Mutating a nanobody against a Pseudomonas AraC family regulator

The nanobody covered a surface of helices and loops on an AraC family transcriptional regulator from Pseudomonas. At one side lay a helix bearing two histidines, a methionine and a lysine, just after a loop with an exposed phenylalanine. At the other, the nanobody's CDR3 reached an arginine-bearing helix and a valine and proline at the start of another helix.

Target sequence: MENEHQDSAQRSAPAVTGGLAPWRLELVKQQILTDLSKKISVPELAQSCALSRSHFSRAFKRSTGMSPQDWIRHQRIAQAQQLIQHSSLTLTQISAECGFFDQAHFSHMFTKTAGTNPAIWRFQALAAVVA

Starting nanobody: QVQLQESGGGLVQAGGSLRLSCAASGNTSIIDYMGWYRQAPGKEREFVAGISGSSTNSADSVKGRFTISRDNAKNTVYLQMNSLKPEDTAVYYCAAWSEYLQRAYWGQGTQVTVSS

In silico complex, binder last:
């Protein structure tokens, strides 16, 4: 290989051994991010890639460092933070918009990730924006 | 499929204690969150307590009185209910959530009756 590194450098991201091809990974991420409120099951994502459930989950984890369901949950929490900061939606509405089981589940997962419950986080985020 | 079986309900006097159990069976590796809910006569089902990993949360109405815990080896979640009040009388339901399948599973419920 004269310039294997140069061929790799022309890609948007390097391929990971045993992972999803970079173009496929990007398509899956876009499919997830298009509407987080929808029921996005891992079997459906695997089917859209023409992969078995186990192969898809393993390849996705190789590419991203986390399981598909963990990656989706992180995106939903990030979206919830955006909605808290930039909308007048209630926490119940935000929970539904972000595809959580119910508000209790949302509050639990949010607190686990953000360190404080969504109501307190909203108050703190508004204070930080003013500063 | 996931099946949930509650146990431990019954009749207890105010101020007493009960411990509810929820045993999960079937494909339990896909469960990410388990919780207890209750429905009193004529009321909507309401959240009581939830657990994900070692992290727990509970409704304000039961804080300090009810504790949720889990035995991972048995795939069983517990609700320790202390200082019970007549207003805690309800059917208690166990729920499990799979982020992998985007699906909820419910137990059949267990009656808790607190007499004054």
């Amino acid at each position: 290989m004269e310039n294997e590194h140069q061929d790799s450098a022309q890609r948007s991201a390097p391929a990971v051994t045993g992972g999803l091809a970079p173009w496929r990974l990007e398509l899956v991420k876009q499919q997830i991010l298009t509407d987080l409120s929808k029921k996005i099951s891992v079997p459906e994502l695997a089917q859209s890639c023409a992969l078995s459930r186990s192969h898809f989950s393993r390849a996705f984890k190789r590419s991203t460092g986390m399981s598909p369901q963990d990656w989706i949950r992180h995106q939903r929490i990030a979206q919830a933070q955006q909605l808290i900061q930039h909308s007048s939606l209630t926490l119940t509405q935000i929970s539904a918009e972000c595809g959580f089981f119910d508000q209790a589940h949302f509050s639990h997962m949010f607190t686990k990730t953000a360190g404080t419950n969504p109501a307190i986080w909203r108050f703190q985020a508004l204070a930080a924006v003013v500063a | 499929q996931v099946q949930l079986q509650e146990s431990g309900g019954g009749l207890v006097q105010a101020g007493g204690s009960l411990r509810l159990s929820c045993a999960a069976s079937g494909n339990t590796s896909i469960i990410d969150y388990m919780g207890w809910y209750r429905q009193a006569p004529g009321k909507e089902r309401e959240f009581v307590a939830g657990i994900s990993g070692s992290s727990t949360n509970s409704a304000d109405s039961v804080k300090g009185r009810f504790t949720i815990s889990r035995d991972n080896a048995k795939n069983t979640v517990y609700l320790q209910m202390n200082s019970l009040k007549p207003e805690d009388t309800a059917v208690y339901y166990c729920a499990a959530w799979s982020e992998y399948l985007q699906r909820a599973y419910w137990g059949q419920g267990t009656q808790v009756t607190v007499s004054s």

All structures and binding effects were computed, and none was measured. Residues are numbered sequentially along each chain, not by an antibody scheme.

1. Ser58Tyr enlarged a binder CDR2 residue that had no steady contact with the target. The prediction was that this mutation would improve binding, and the mutant became the running best. Tyr58 made no lasting contact either, so the contacts did not explain the gain.

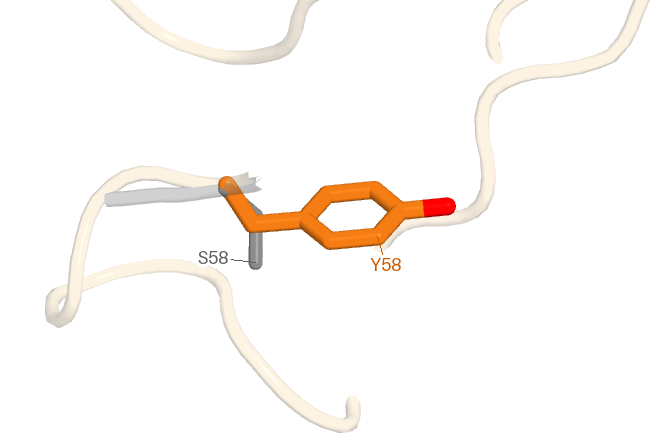
Ser58Tyr is shown with the old side chain gray and the new one orange; target residues, blue in close-ups, are too distant to appear here. In every panel, a dashed line is a polar contact in that particular model; the description keeps to bonds found in a majority of the models.

2. Ser55Asp replaced a CDR2 serine that hydrogen-bonded to target His108 through both backbone and side chain and rested against target Lys112. The mutant showed greatly reduced predicted binding. No reliable bound arrangement emerged. Despite the nearby lysine, a larger, charged group probably fitted this close polar contact poorly.

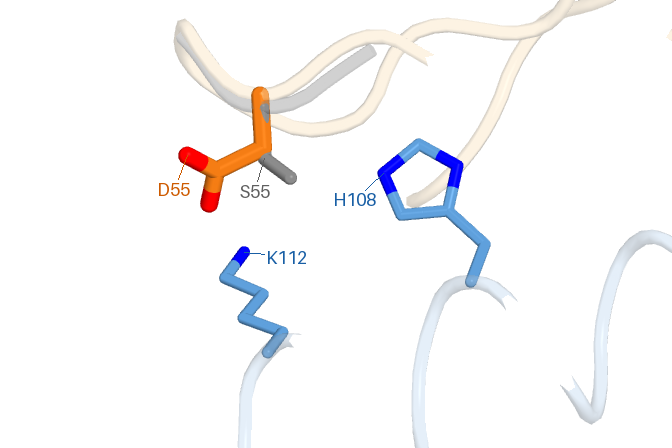
Ser55Asp is shown with target His108 and Lys112.

3. Gly50His added a side chain where CDR2 only grazed target His108. The mutant lost predicted affinity. His50 lay against His108 and hydrogen-bonded to it, but binder Ser52 lost its hydrogen bond to target Lys112, Ser55 its backbone bond to His108, and Tyr33 its contact with target Met109. Binder Glu99 gained a salt bridge to target Arg73 while nearing the like-charged Asp70. The added bulk seemed to have displaced its neighbours.

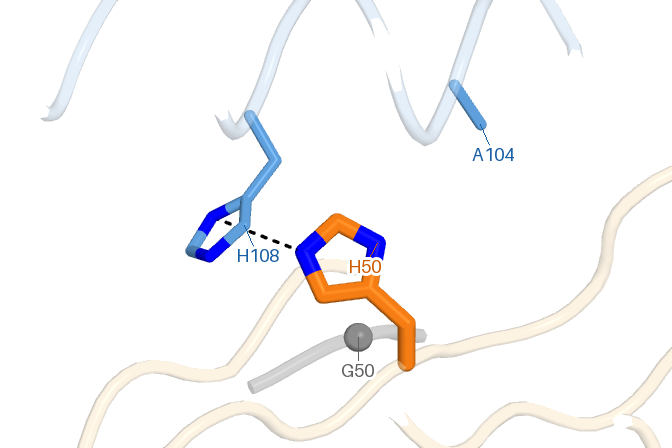
Gly50His is shown with target Ala104 and His108.

4. Asn57Leu changed a CDR2 residue that hydrogen-bonded to the backbone of target Ala104 and to target His108, against which it also lay. Relative to the running best, it was predicted to be highly detrimental. The complex could not be modelled with confidence, plausibly because leucine, though similar in size, cannot form an amide's hydrogen bonds.

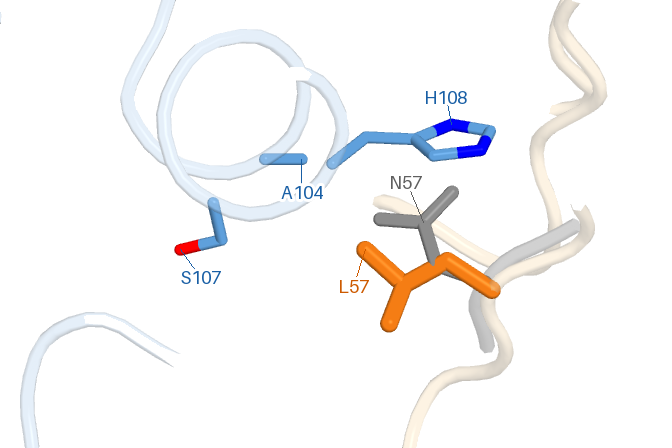
Asn57Leu is shown with target Ala104, Ser107 and His108.

5. Ser52Gly removed the CDR2 hydroxyl that hydrogen-bonded to target Lys112. The computed call was much weaker binding than the running best, with no dependable placement of the nanobody. Losing that bond and loosening the loop may both have contributed.

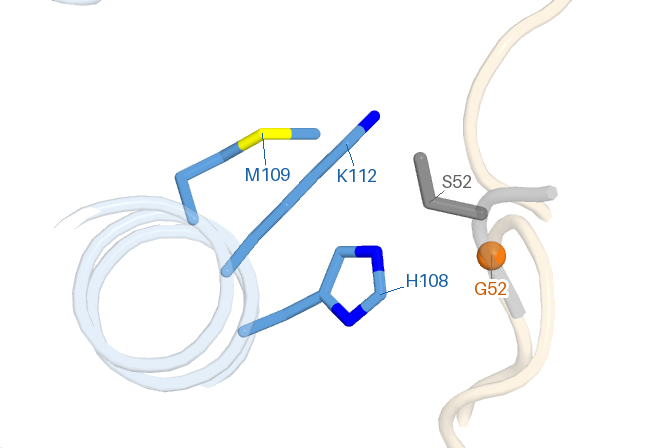
Ser52Gly is shown with target His108, Met109 and Lys112.

6. Tyr100Val shortened a CDR3 residue that covered target Val42 and Pro43 and shared a backbone hydrogen bond with Val42. This sharply weakened predicted affinity and left the binding geometry uncertain. Valine keeps the backbone groups, but its short, branched side chain probably could not cover the same surface.

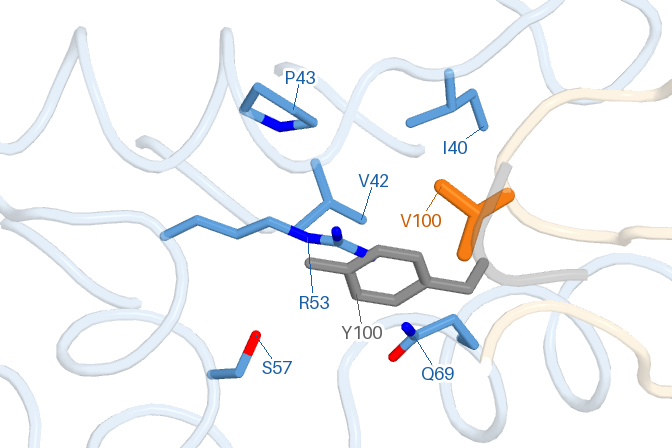
Tyr100Val is shown with target residues including Val42, Pro43, Arg53 and Gln69.

7. Gln102Asn trimmed a CDR3 residue that lay along target Lys39 and Ile40 and hydrogen-bonded to target Arg76. The prediction was that binding would be compromised. Asn102 kept the packing but bonded to the backbone of target Lys38 and Ile40 instead, while binder Asn57 lost its bond to target Ala104. The shorter amide apparently could not reach Arg76.

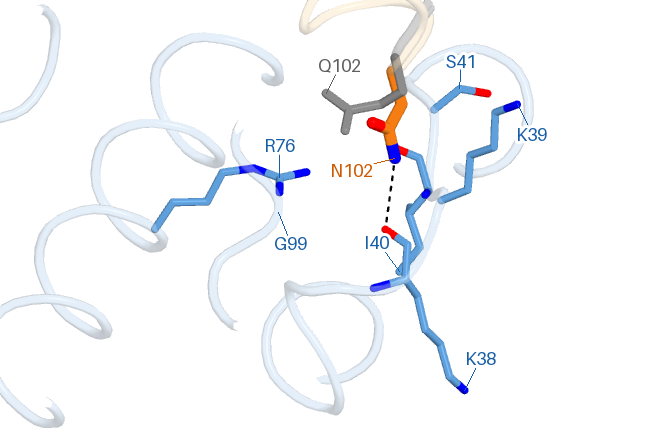
Gln102Asn is shown with target residues including Lys38, Lys39, Ile40 and Arg76.

8. Tyr33Asn replaced the CDR1 ring that sat against target His105, His108 and Met109. The mutant showed far poorer computed binding and had no convincing docked position. A small amide was probably no substitute for a broad aromatic face spanning adjacent turns of the helix.

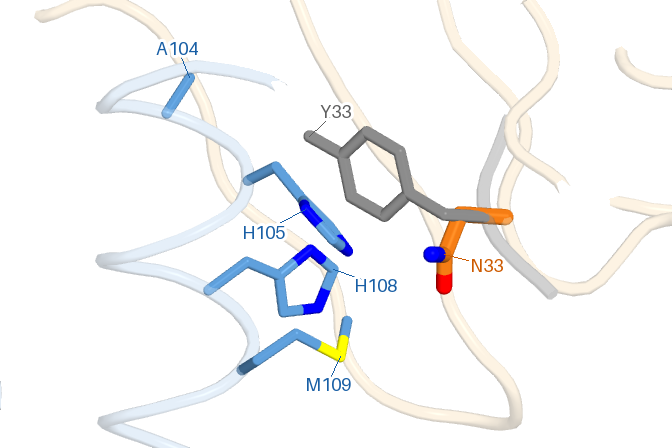
Tyr33Asn is laid onto the earlier design's pose beside target Ala104, His105, His108 and Met109.

9. Gly50Leu put a hydrophobic side chain on the CDR2 glycine that brushed target His108. The mutant lost much of its predicted affinity, and its contacts could not be assigned reliably. Leucine probably crowded the site without offering the hydrogen bond that histidine had made.

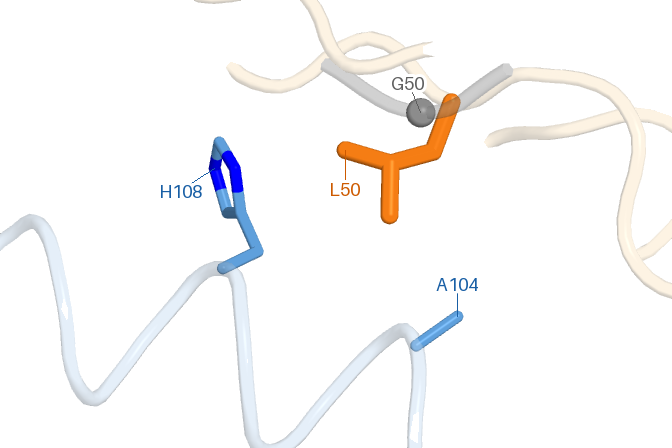
Gly50Leu is shown with target Ala104 and His108.

10. Tyr100Leu exchanged the CDR3 ring over target Val42 and Pro43 for an aliphatic side chain. It was predicted to be detrimental relative to the running best, though less so than valine. Leu100 kept the backbone bond and packing with Val42 and touched target Arg53 and Gln69, but left Pro43. Its longer reach seemed to replace only part of what the ring supplied.

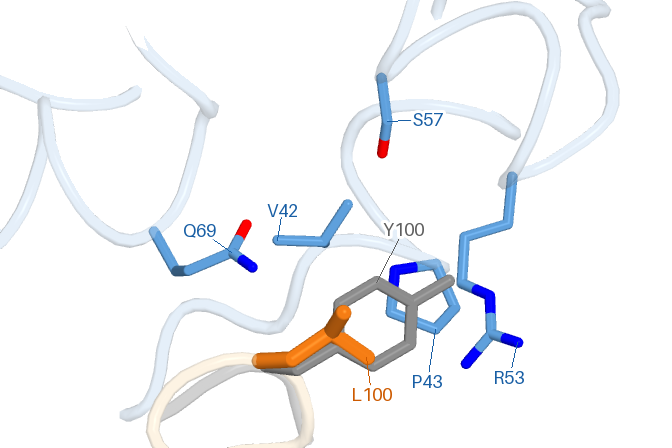
Tyr100Leu is shown with target Val42, Pro43, Arg53, Ser57 and Gln69.

11. Tyr100Glu introduced an acid at the same contact with target Val42 and Pro43. The computed call was greatly weakened binding, and no trustworthy complex resulted. Although target Arg53 was nearby, a carboxylate was probably costly to bury against these nonpolar residues.

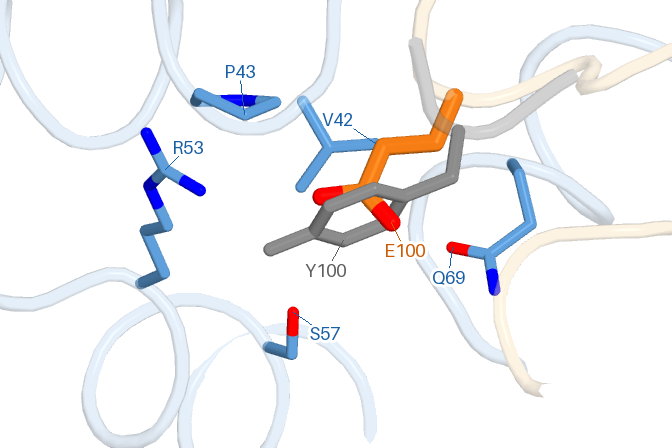
Tyr100Glu is laid onto the earlier design's pose beside target Val42, Pro43, Arg53, Ser57 and Gln69.

12. Ser52Arg put a long, positive side chain in place of the CDR2 serine bonded to target Lys112. Predicted affinity fell steeply, and the nanobody's position was unresolved. Crowding and repulsion from the lysine were both plausible causes.

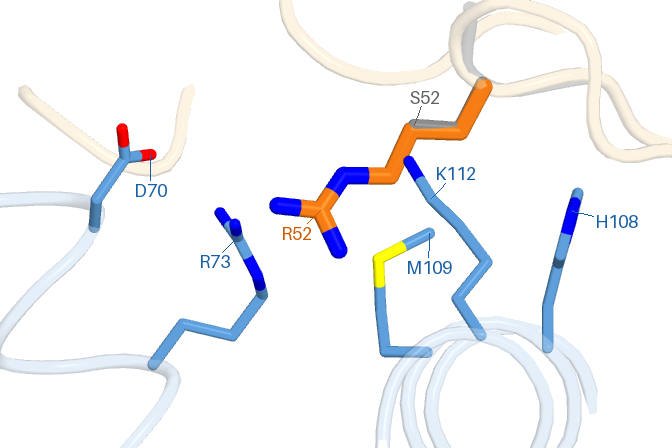
Ser52Arg is laid onto the earlier design's pose beside target Asp70, Arg73, His108, Met109 and Lys112.

13. Glu99Asp shortened a CDR3 acid that, in the running best, touched target Gln69 and formed a salt bridge with target Arg76. The prediction was that binding would improve, and the mutation joined Ser58Tyr in the running best. Asp99 stayed against Gln69 but paired with target Arg73, while binder Tyr100 gained contact with Gln69. The shorter acid may have let the loop settle closer to this helix.

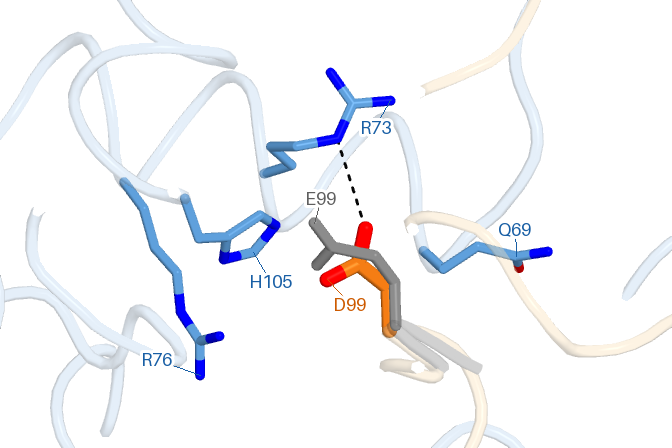
Glu99Asp is shown with target Gln69, Arg73, Arg76 and His105.

14. Gly50Val placed a branched side chain at the CDR2 position that skimmed target His108. The mutant showed much lower predicted binding than the new running best, without a well-defined complex. Together with histidine and leucine, this suggested little room for a side chain.

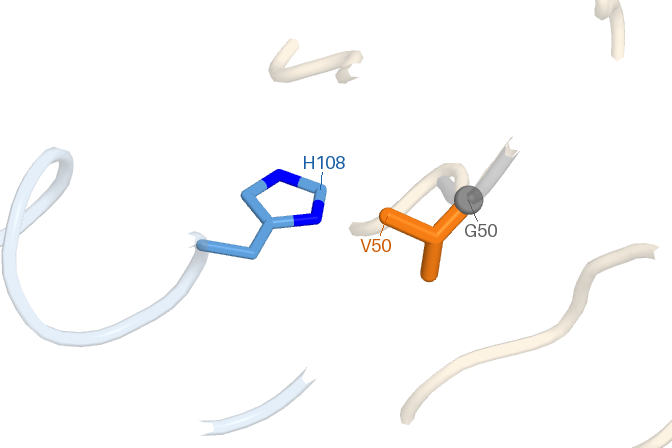
Gly50Val is laid onto the earlier design's pose beside target His108.

15. Ser52Asn changed the CDR2 serine that now held target Lys112 through both backbone and side-chain hydrogen bonds. The mutant lost a great deal of predicted affinity. Asn52 touched target Met109 and Lys112 and kept a side-chain bond to the lysine, but the backbone bond disappeared, as did binder Tyr33's contact with Met109. Even a modestly larger polar group seemed to disturb the fit.

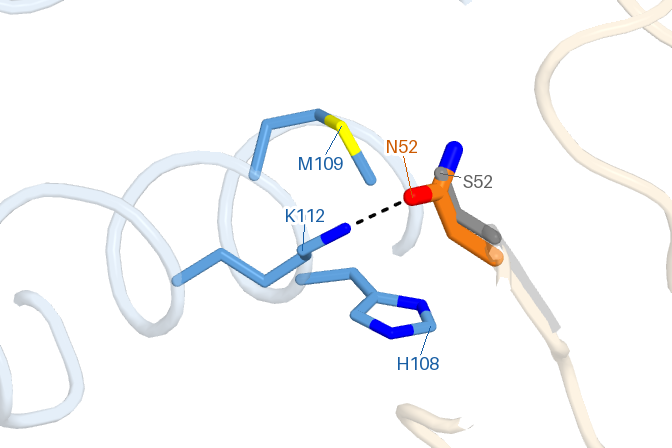
Ser52Asn is shown with target His108, Met109 and Lys112.

16. Asp32Gly removed a CDR1 side chain with no persistent target contact. It was predicted to be detrimental relative to the running best. Gly32 also made none, so the contacts gave no explanation, although extra flexibility beside binder Tyr33 was a possibility.

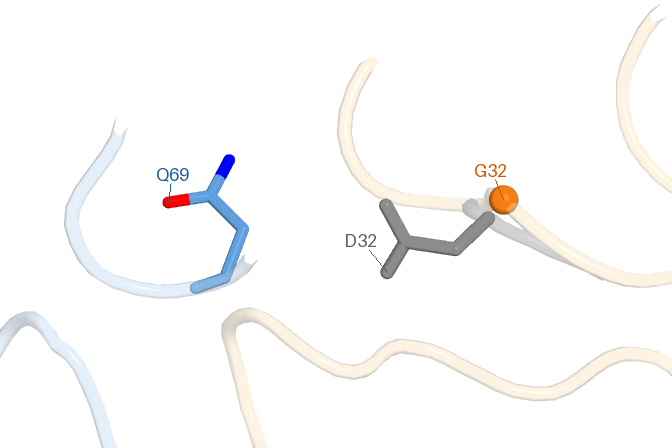
Asp32Gly is shown with target Gln69.

17. Leu101Asp put a charge on the CDR3 residue that leaned on target Pro43. The computed call was far weaker binding than the running best, with no credible bound arrangement. Aspartate probably could not replace leucine's hydrophobic contact with the proline ring.

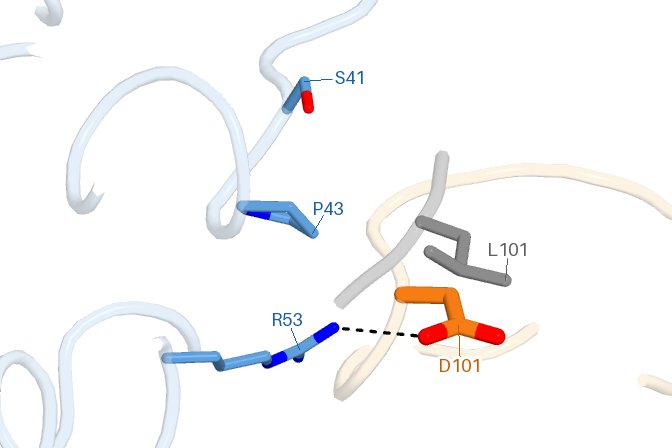
Leu101Asp is shown with target Ser41, Pro43 and Arg53.

The best design overall was Ser58Tyr/Glu99Asp. Its predicted binding was far better than that of the starting nanobody, and its interface was modelled with moderate confidence.

Final nanobody: QVQLQESGGGLVQAGGSLRLSCAASGNTSIIDYMGWYRQAPGKEREFVAGISGSSTNYADSVKGRFTISRDNAKNTVYLQMNSLKPEDTAVYYCAAWSDYLQRAYWGQGTQVTVSS

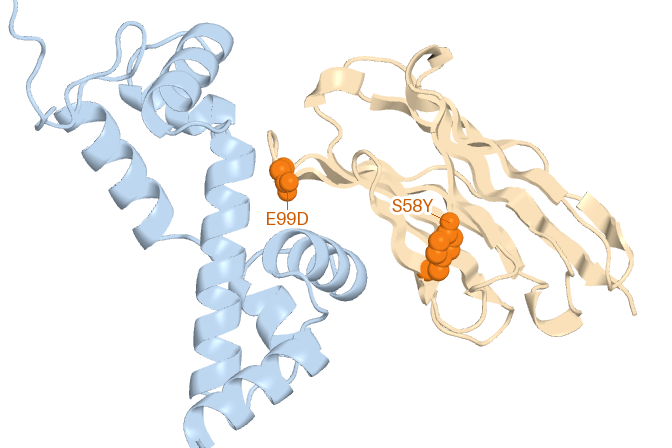
The final complex is shown with the target pale blue, the binder pale orange and the side chains changed by Ser58Tyr/Glu99Asp as orange spheres.

Along the target helix from Ala104 to Lys112, the predictions favored a binder with aromatic Tyr33, compact hydrogen-bonding residues at Ser52, Ser55 and Asn57, and no side chain at Gly50. At target Val42 and Pro43 they favored binder Tyr100 and Leu101, a ring and a hydrophobic neighbour. Target Arg73 was best served by the short acid Asp99, and Arg76 by the longer amide Gln102. Binder Tyr58 and Asp32 were preferred without steady target contacts. Binder Tyr37, Trp97, Ala104 and Trp106 surrounded target Phe101, but their importance went untested.

The predictions argued against adding bulk at binder position 50, resizing Ser52, removing the rings at 33 or 100, making 57 nonpolar, or placing acids at 55, 100 or 101. New contacts did not reliably make up for disturbing those already in place.